# Tuning a nanobody against a DUF3293 domain

The target was a DUF3293 domain-containing protein from *Motilimonas pumila*.

Target sequence: MLSKLQQNLWQLYQSTVFEWQSSSPDFDDFAIITAHNPRGNVCCAEENMLLHQQFLQELLLGDLRFAPIVGCAPDNSHRELSLAVACDLPYALELARRWQQNAIYWVAQNQLYLYSVLISMPRA

Starting nanobody, numbered sequentially along the chain: EVQLVESGGGLVQAGGSLGLSCSASGLIFGSAVSGWYRQAPGKQREFVARILSSGSTFYADTVKGRFTISRDNAKNTVYLQMNSLKPEDTAVYYCSSNTNRFNDYWGQGTLVTVSS

This is the structural model for those sequences.
Amino acid sequence: MLSKLQQNLWQLYQSTVFEWQSSSPDFDDFAIITAHNPRGNVCCAEENMLLHQQFLQELLLGDLRFAPIVGCAPDNSHRELSLAVACDLPYALELARRWQQNAIYWVAQNQLYLYSVLISMPRA
Amino acid sequence: EVQLVESGGGLVQAGGSLGLSCSASGLIFGSAVSGWYRQAPGKQREFVARILSSGSTFYADTVKGRFTISRDNAKNTVYLQMNSLKPEDTAVYYCSSNTNRFNDYWGQGTLVTVSS
């Protein structure tokens, strides 16, 4: 059951536009995952950068291919540093649960999908 | 085979104006989220302005009231009109366009230098 706050977050997730922070990688399928703002709770910039660095370290230790990407609100009022992670979807969902993310993005066949992790999707 | 080509950069005195344009091949700006970014030497690339496929526009606080983004769908061209230029506006300006929310494309950039 989504609160009004969670419904607003879901709408923001659906409007997010992504910017590669270097040349886009030659990935086939990948997930876009942030470590920022666990459970959707807004953290300060220092906390979010620490979470991001820890997430980076986990991916490095797991020998995963990744590239930096930023999720942007259309009005640019919010920017979340994220990682595109070349992995399969079950692994991406497990990462997202460990990093307490409400949702992640999945890219396959040149399409962007939004998957809920800690929250339920609204009924269509 | 998507190409974005900026033009209009150059040297201008503080207080002056300059218009940038961005032409595209391989994509349609009217169906994309497009914008302008800039990068000063030794700094990270920063957002300047965005125009949505709907025509809605957004600006960085540092440029509001001075810069105007617009789009001409018939010419498939995005513009940035820059007025009241300041030395801190000196940067390489990049046109960007995004399709499907994660496919971003970038031009080569055009240098704008604002002298005092």

All structures and effects here were computed, and none has been confirmed by experiment.

## CDR contacts with the target's loops and strands

Round 1 combined G30S, S34N, L52M and N103R, and I'd call the set a predicted winner for binding. Met52 in CDR2 lay against target Pro74, as leucine had, and Arg103 in CDR3 kept the hydrogen bond to target Asn110. The CDR1 positions made no stable contact before or after. Binder Phe102 newly reached target Phe30, which may have helped, though no single substitution could be credited. All four entered the working design.

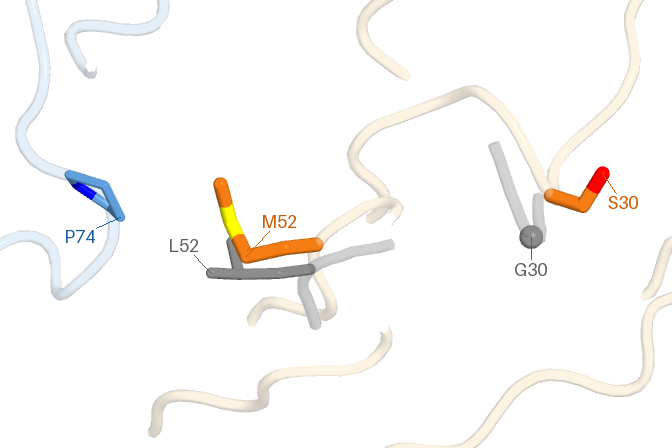
L52M and G30S with target Pro74, showing old side chains in gray, new ones in orange and target residues in blue. Dashes in these pictures mark polar contacts in a single prediction; the discussion ignores those that don't recur across predictions.

Round 2 tried R101M and R103K, and the variant was predicted to bind far less strongly than the working design. It had no reliable docking geometry. Binder Arg101 had hydrogen-bonded to the target backbone at Tyr13, Gln14 and Thr16. Methionine's side chain cannot donate such bonds, so I suspect it more than the conservative lysine.

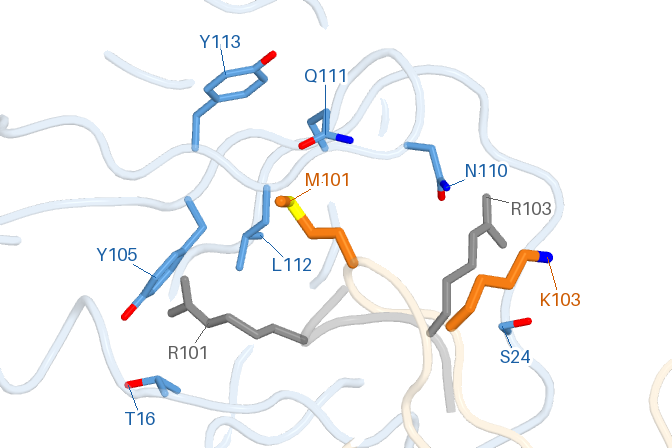
R101M and R103K overlaid on the earlier pose, near target Thr16, Asn110 and Leu112.

With R50Y and D104E in round 3, predicted affinity sank far below the working design, and no convincing complex formed. Arg50 in CDR2 had made a salt bridge with target Glu19 and hydrogen bonds to the backbone of target Ala73 and Pro74. Tyrosine lacks the charge for that job, while the longer Glu104 may have disturbed Asp104's bond to the target Trp20 backbone.

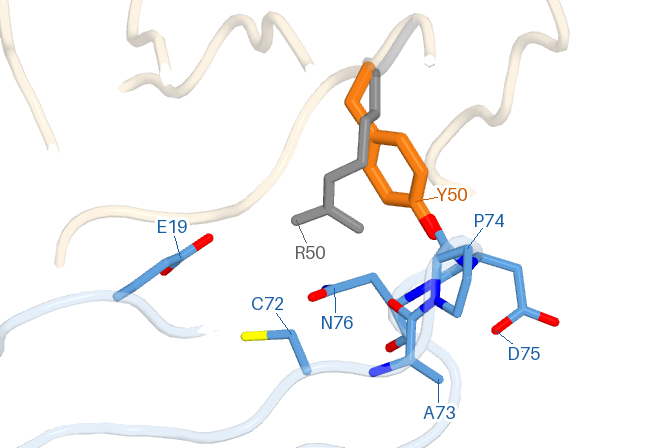
R50Y overlaid on the earlier pose, near target Glu19, Ala73 and Pro74.

In round 4, N100Q and F102V shifted predicted binding unfavorably. Gln100 still touched target Asn110 but lost asparagine's hydrogen bond to its backbone. Val102 kept the main-chain bond to target Trp20 and the packing against Phe30 and Val107, but no longer reached Asn110, Gln111 or Leu112. Binder Arg101 also stopped resting against target Gln14. Valine was probably too small for this largely hydrophobic patch, although either substitution could have contributed.

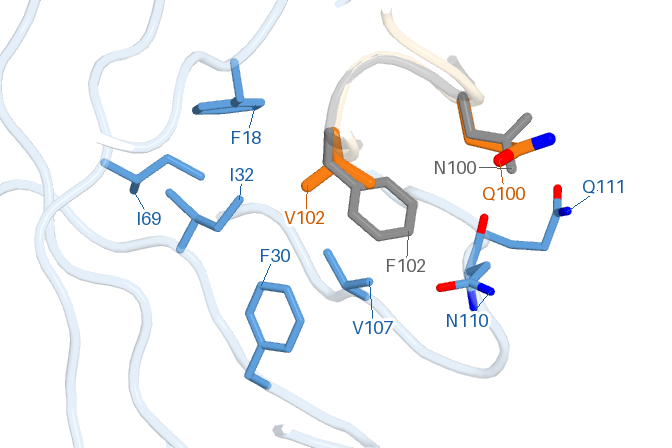
F102V and N100Q with target Phe30, Val107, Asn110 and Gln111.

## Around target Glu19 and Pro74

Round 5 brought V33L, R50K, F58L and F102Y, which I'd call a heavy loser for predicted binding. The variant had no trustworthy pose. Binder Val33 had only grazed target Val17, whereas Phe58 had covered target Pro74 and Asp75. Lys50 kept the charge but not arginine's forked hydrogen-bonding group, and Tyr102 added a hydroxyl where phenylalanine had met greasy side chains. The causes could not be separated.

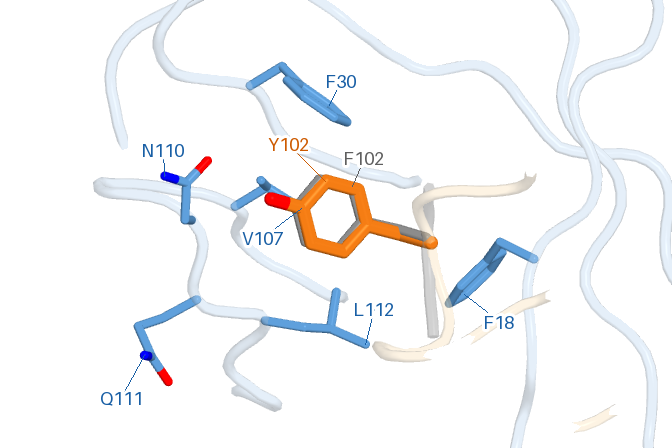
F102Y with target Phe18, Phe30, Val107 and Leu112.

Round 6 tested R50F alone, and modelled binding was far weaker than in the working design, with no settled placement. Phenylalanine could neither pair with target Glu19 nor donate hydrogen bonds to the Ala73 and Pro74 backbone. Those interactions apparently outweighed any repulsion between binder Arg50 and nearby target Arg79.

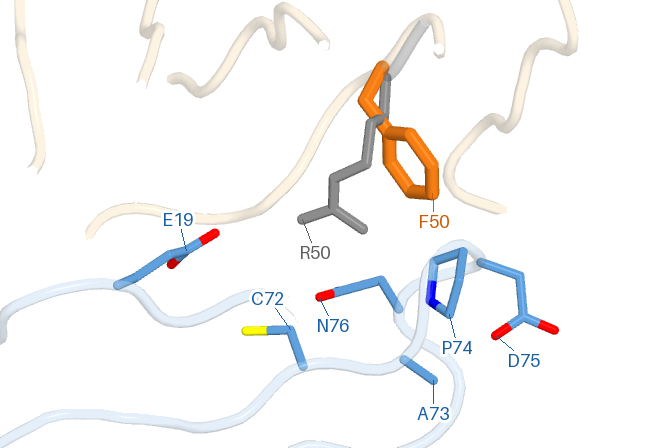
R50F overlaid on the earlier pose, near target Glu19, Ala73 and Pro74.

In round 7, the F58Y variant's predicted affinity stayed about level with the working design. Tyrosine covered target Pro74 and Asp75 just as phenylalanine had, and binder Arg50 gained packing against Pro74. The ring seemed to do the work, with the hydroxyl adding little, and Phe58 stayed.

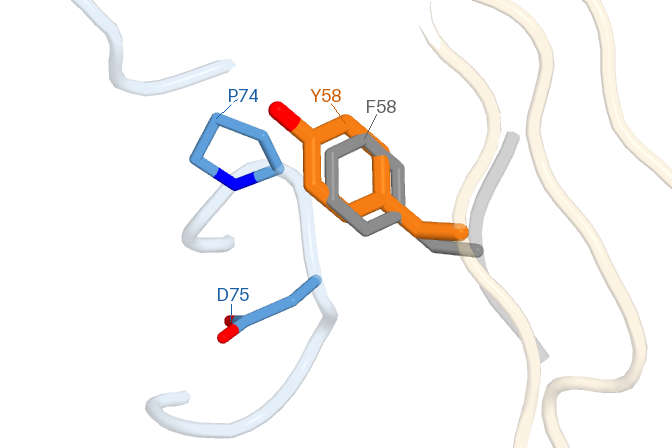
F58Y with target Pro74 and Asp75.

F58L, placed alone in the working design in round 8, shifted predicted binding sharply for the worse. No dependable complex emerged. Aromatic faces stack well on proline, and branched leucine presumably could not supply that flat surface for target Pro74. This substitution alone could have accounted for round 5.

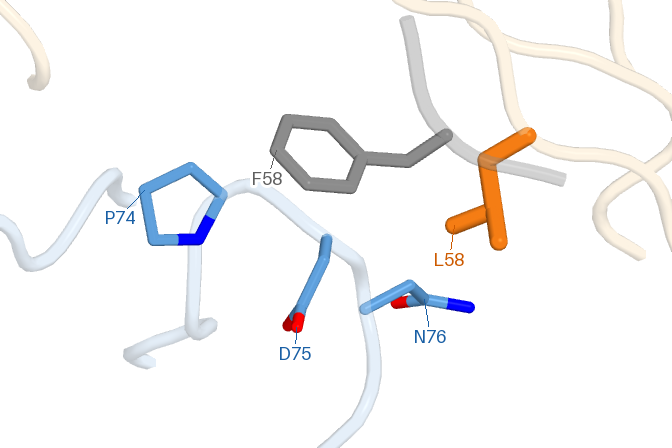
F58L with target Pro74, Asp75 and Asn76.

## CDR2 and CDR3 across the binding face

I'd call round 9, with V33T, R50A, F58L and R101L, a large predicted loss. The nanobody found no reliable position. Ala50 removed the partner for target Glu19, Leu58 the ring over target Pro74, and Leu101 the side-chain donors for the target backbone around Gln14. Against that background, Thr33 could not be judged.

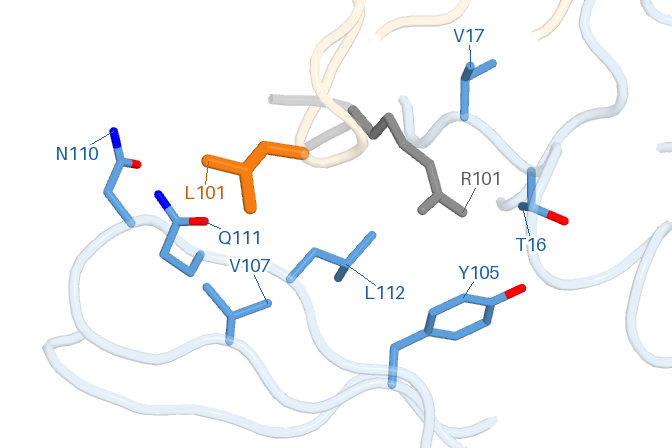
R101L with target Thr16, Val17 and Leu112.

Round 10's variant carried R50K, F58G, N98G and F102R, and was expected to bind far less strongly than the working design. Its docking was uncertain. Glycines removed the ring at binder position 58 and the Asn98 side chain, which had touched target Val17 and hydrogen-bonded to the Phe18 backbone. Arg102 put a charge where phenylalanine had met target Phe30, Val107 and Leu112, a likely mismatch.

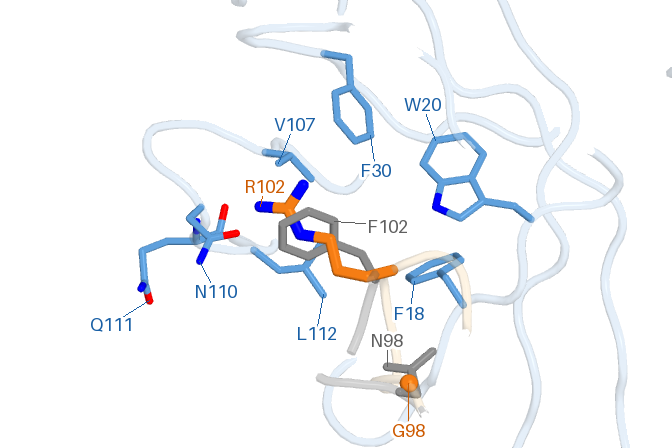
F102R and N98G overlaid on the earlier pose, near target Phe18, Phe30 and Val107.

## The binding loops and their margins

With S53T and T99V in round 11, predicted affinity rose above the working design, and both were kept. Neither position held a steady target contact before or after. Binder Arg50 gained packing against target Pro74, while binder Asp104 lost its packing against target Trp20. These shifts did not explain the gain, especially as the same Arg50 contact had appeared in the neutral round 7.

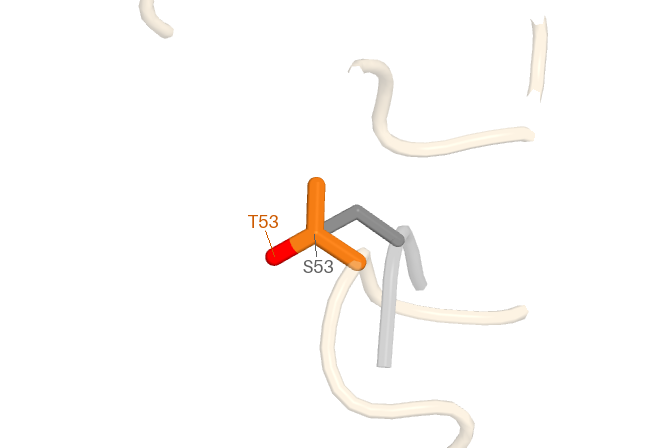
S53T, with no target residue close enough to draw.

Round 12 placed F58L in the updated working design, and it again shifted predicted binding very unfavorably. With no credible pose, the result reinforced the inference that target Pro74 and Asp75 preferred an aromatic partner.

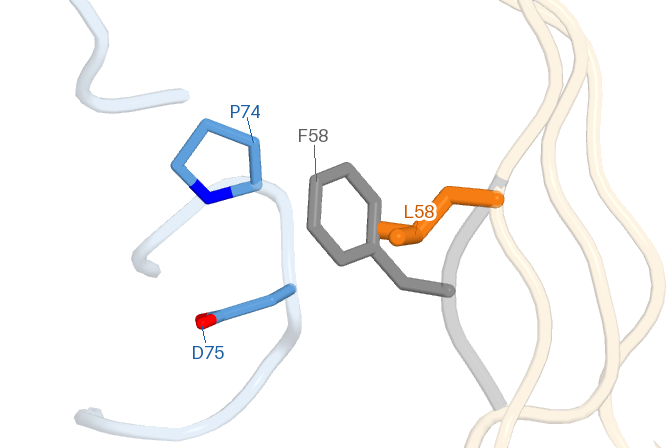
F58L with target Pro74 and Asp75.

Round 13 tested I28T, which I'd call a winner for predicted binding, and it joined the working design. Neither side chain made stable contact with the target from this CDR1 position. Threonine is smaller and more polar and may have suited the loop, but the contacts offered no explanation.

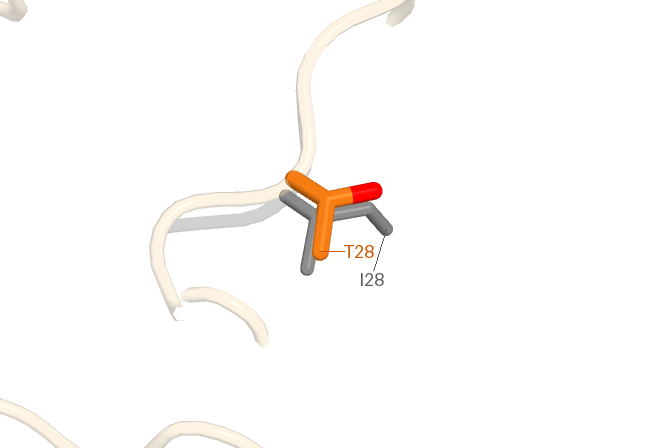
I28T, with no target residue near enough to be shown.

## CDR3 and the patch around target Phe30

Round 14 combined F58Y, N100H, R101N and F102L, and computed binding was far weaker than in the working design. No clear binding mode remained. Tyr58 had been tolerated alone, which pointed toward CDR3. There, His100 replaced the asparagine bonded to target Asn110, Asn101 lacked arginine's reach toward the target helix at Tyr13 and Gln14, and Leu102 offered less surface to target Phe30 and Val107.

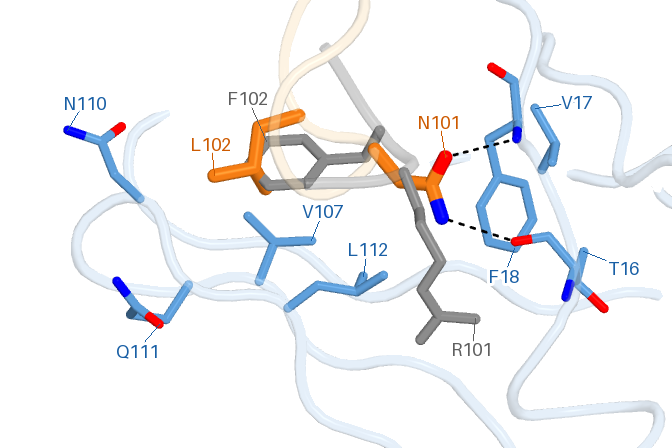
F102L and R101N with target Thr16, Phe18, Val107 and Leu112.

In round 15, A32N and F102W lifted predicted affinity above the working design, and both were carried forward. Trp102 kept the main-chain bond to target Trp20 and the packing against Phe30, Val107, Asn110 and Leu112. It gave up target Gln111 but added packing against Trp20 and a hydrogen bond to the Asn110 backbone, plausibly through its indole NH. Binder position 32 made no steady contact either way, so tryptophan was the likelier cause, though it was not tested alone.

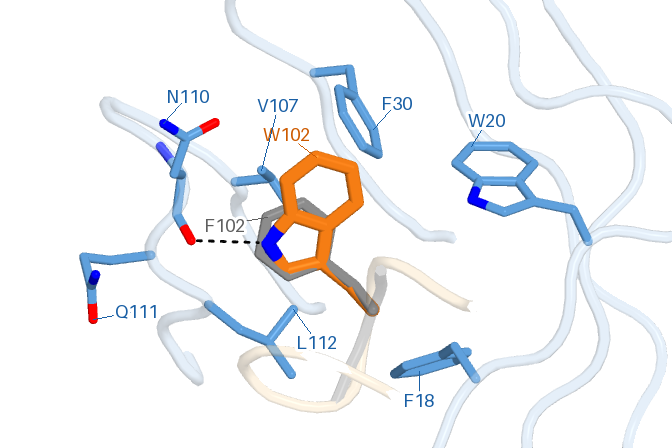
F102W with target Trp20, Phe30, Val107, Asn110 and Leu112.

Round 16 placed F58P, N100Q, R101K and D104W in the working design, and predicted binding fell steeply, leaving no reliable pose. Pro58 removed the aromatic face over target Pro74, and Gln100 had already lacked the bond to target Asn110 in round 4. Lys101 offered fewer donors for the target backbone at Gln14 and Thr16, and bulky Trp104 displaced the aspartate bonded to target Trp20. Any of these could have mattered.

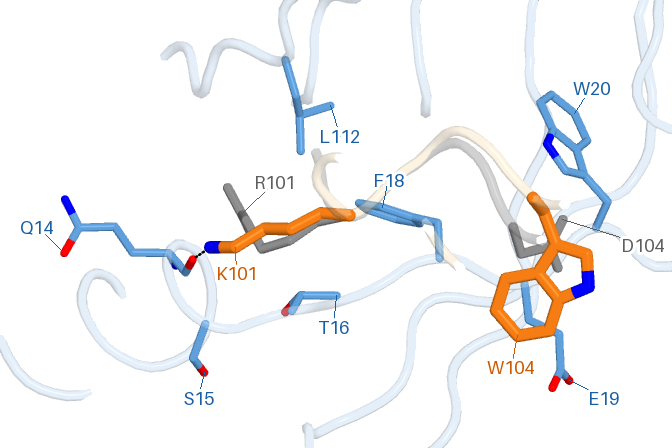
R101K and D104W with target Gln14, Thr16, Glu19 and Trp20.

## What the target favored

The best design came from round 15 and carried I28T, G30S, A32N, S34N, L52M, S53T, T99V, F102W and N103R. It was predicted to bind far better than the starting nanobody, with a confidently modelled interface.

Its sequence: EVQLVESGGGLVQAGGSLGLSCSASGLTFSSNVNGWYRQAPGKQREFVARIMTSGSTFYADTVKGRFTISRDNAKNTVYLQMNSLKPEDTAVYYCSSNVNRWRDYWGQGTLVTVSS

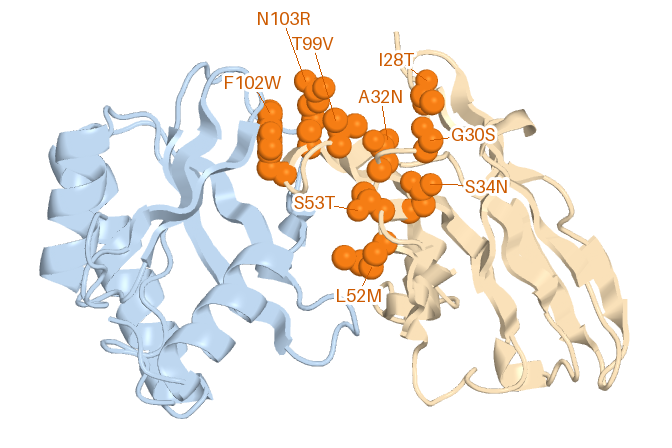
The whole final complex, with the target pale blue, the binder pale orange and side chains that differ from the start as orange spheres.

Around target Glu19 and Pro74, the predictions favored arginine at binder position 50, for charge pairing and backbone hydrogen bonds, and phenylalanine or tyrosine at 58. Single substitutions gave the firmest evidence here, arguing against phenylalanine at 50 and leucine at 58. Binder Met52 also met target Pro74, while framework residues Tyr37 and Phe47, never varied, engaged target Glu19 and Asn76.

In CDR3, they favored a large aromatic at 102, with tryptophan in the best design, against target Trp20, Phe30, Val107 and Leu112. Binder Asn98, Asn100, Arg101 and Asp104 hydrogen-bonded to the target backbone, so length and donor or acceptor geometry probably mattered. They were changed only in combinations, but each of those fared worse.

The predictions therefore favored keeping that polar network, avoiding small or charged residues at 102, and exploring modest changes at the loop margins, where some gains came without direct target contact.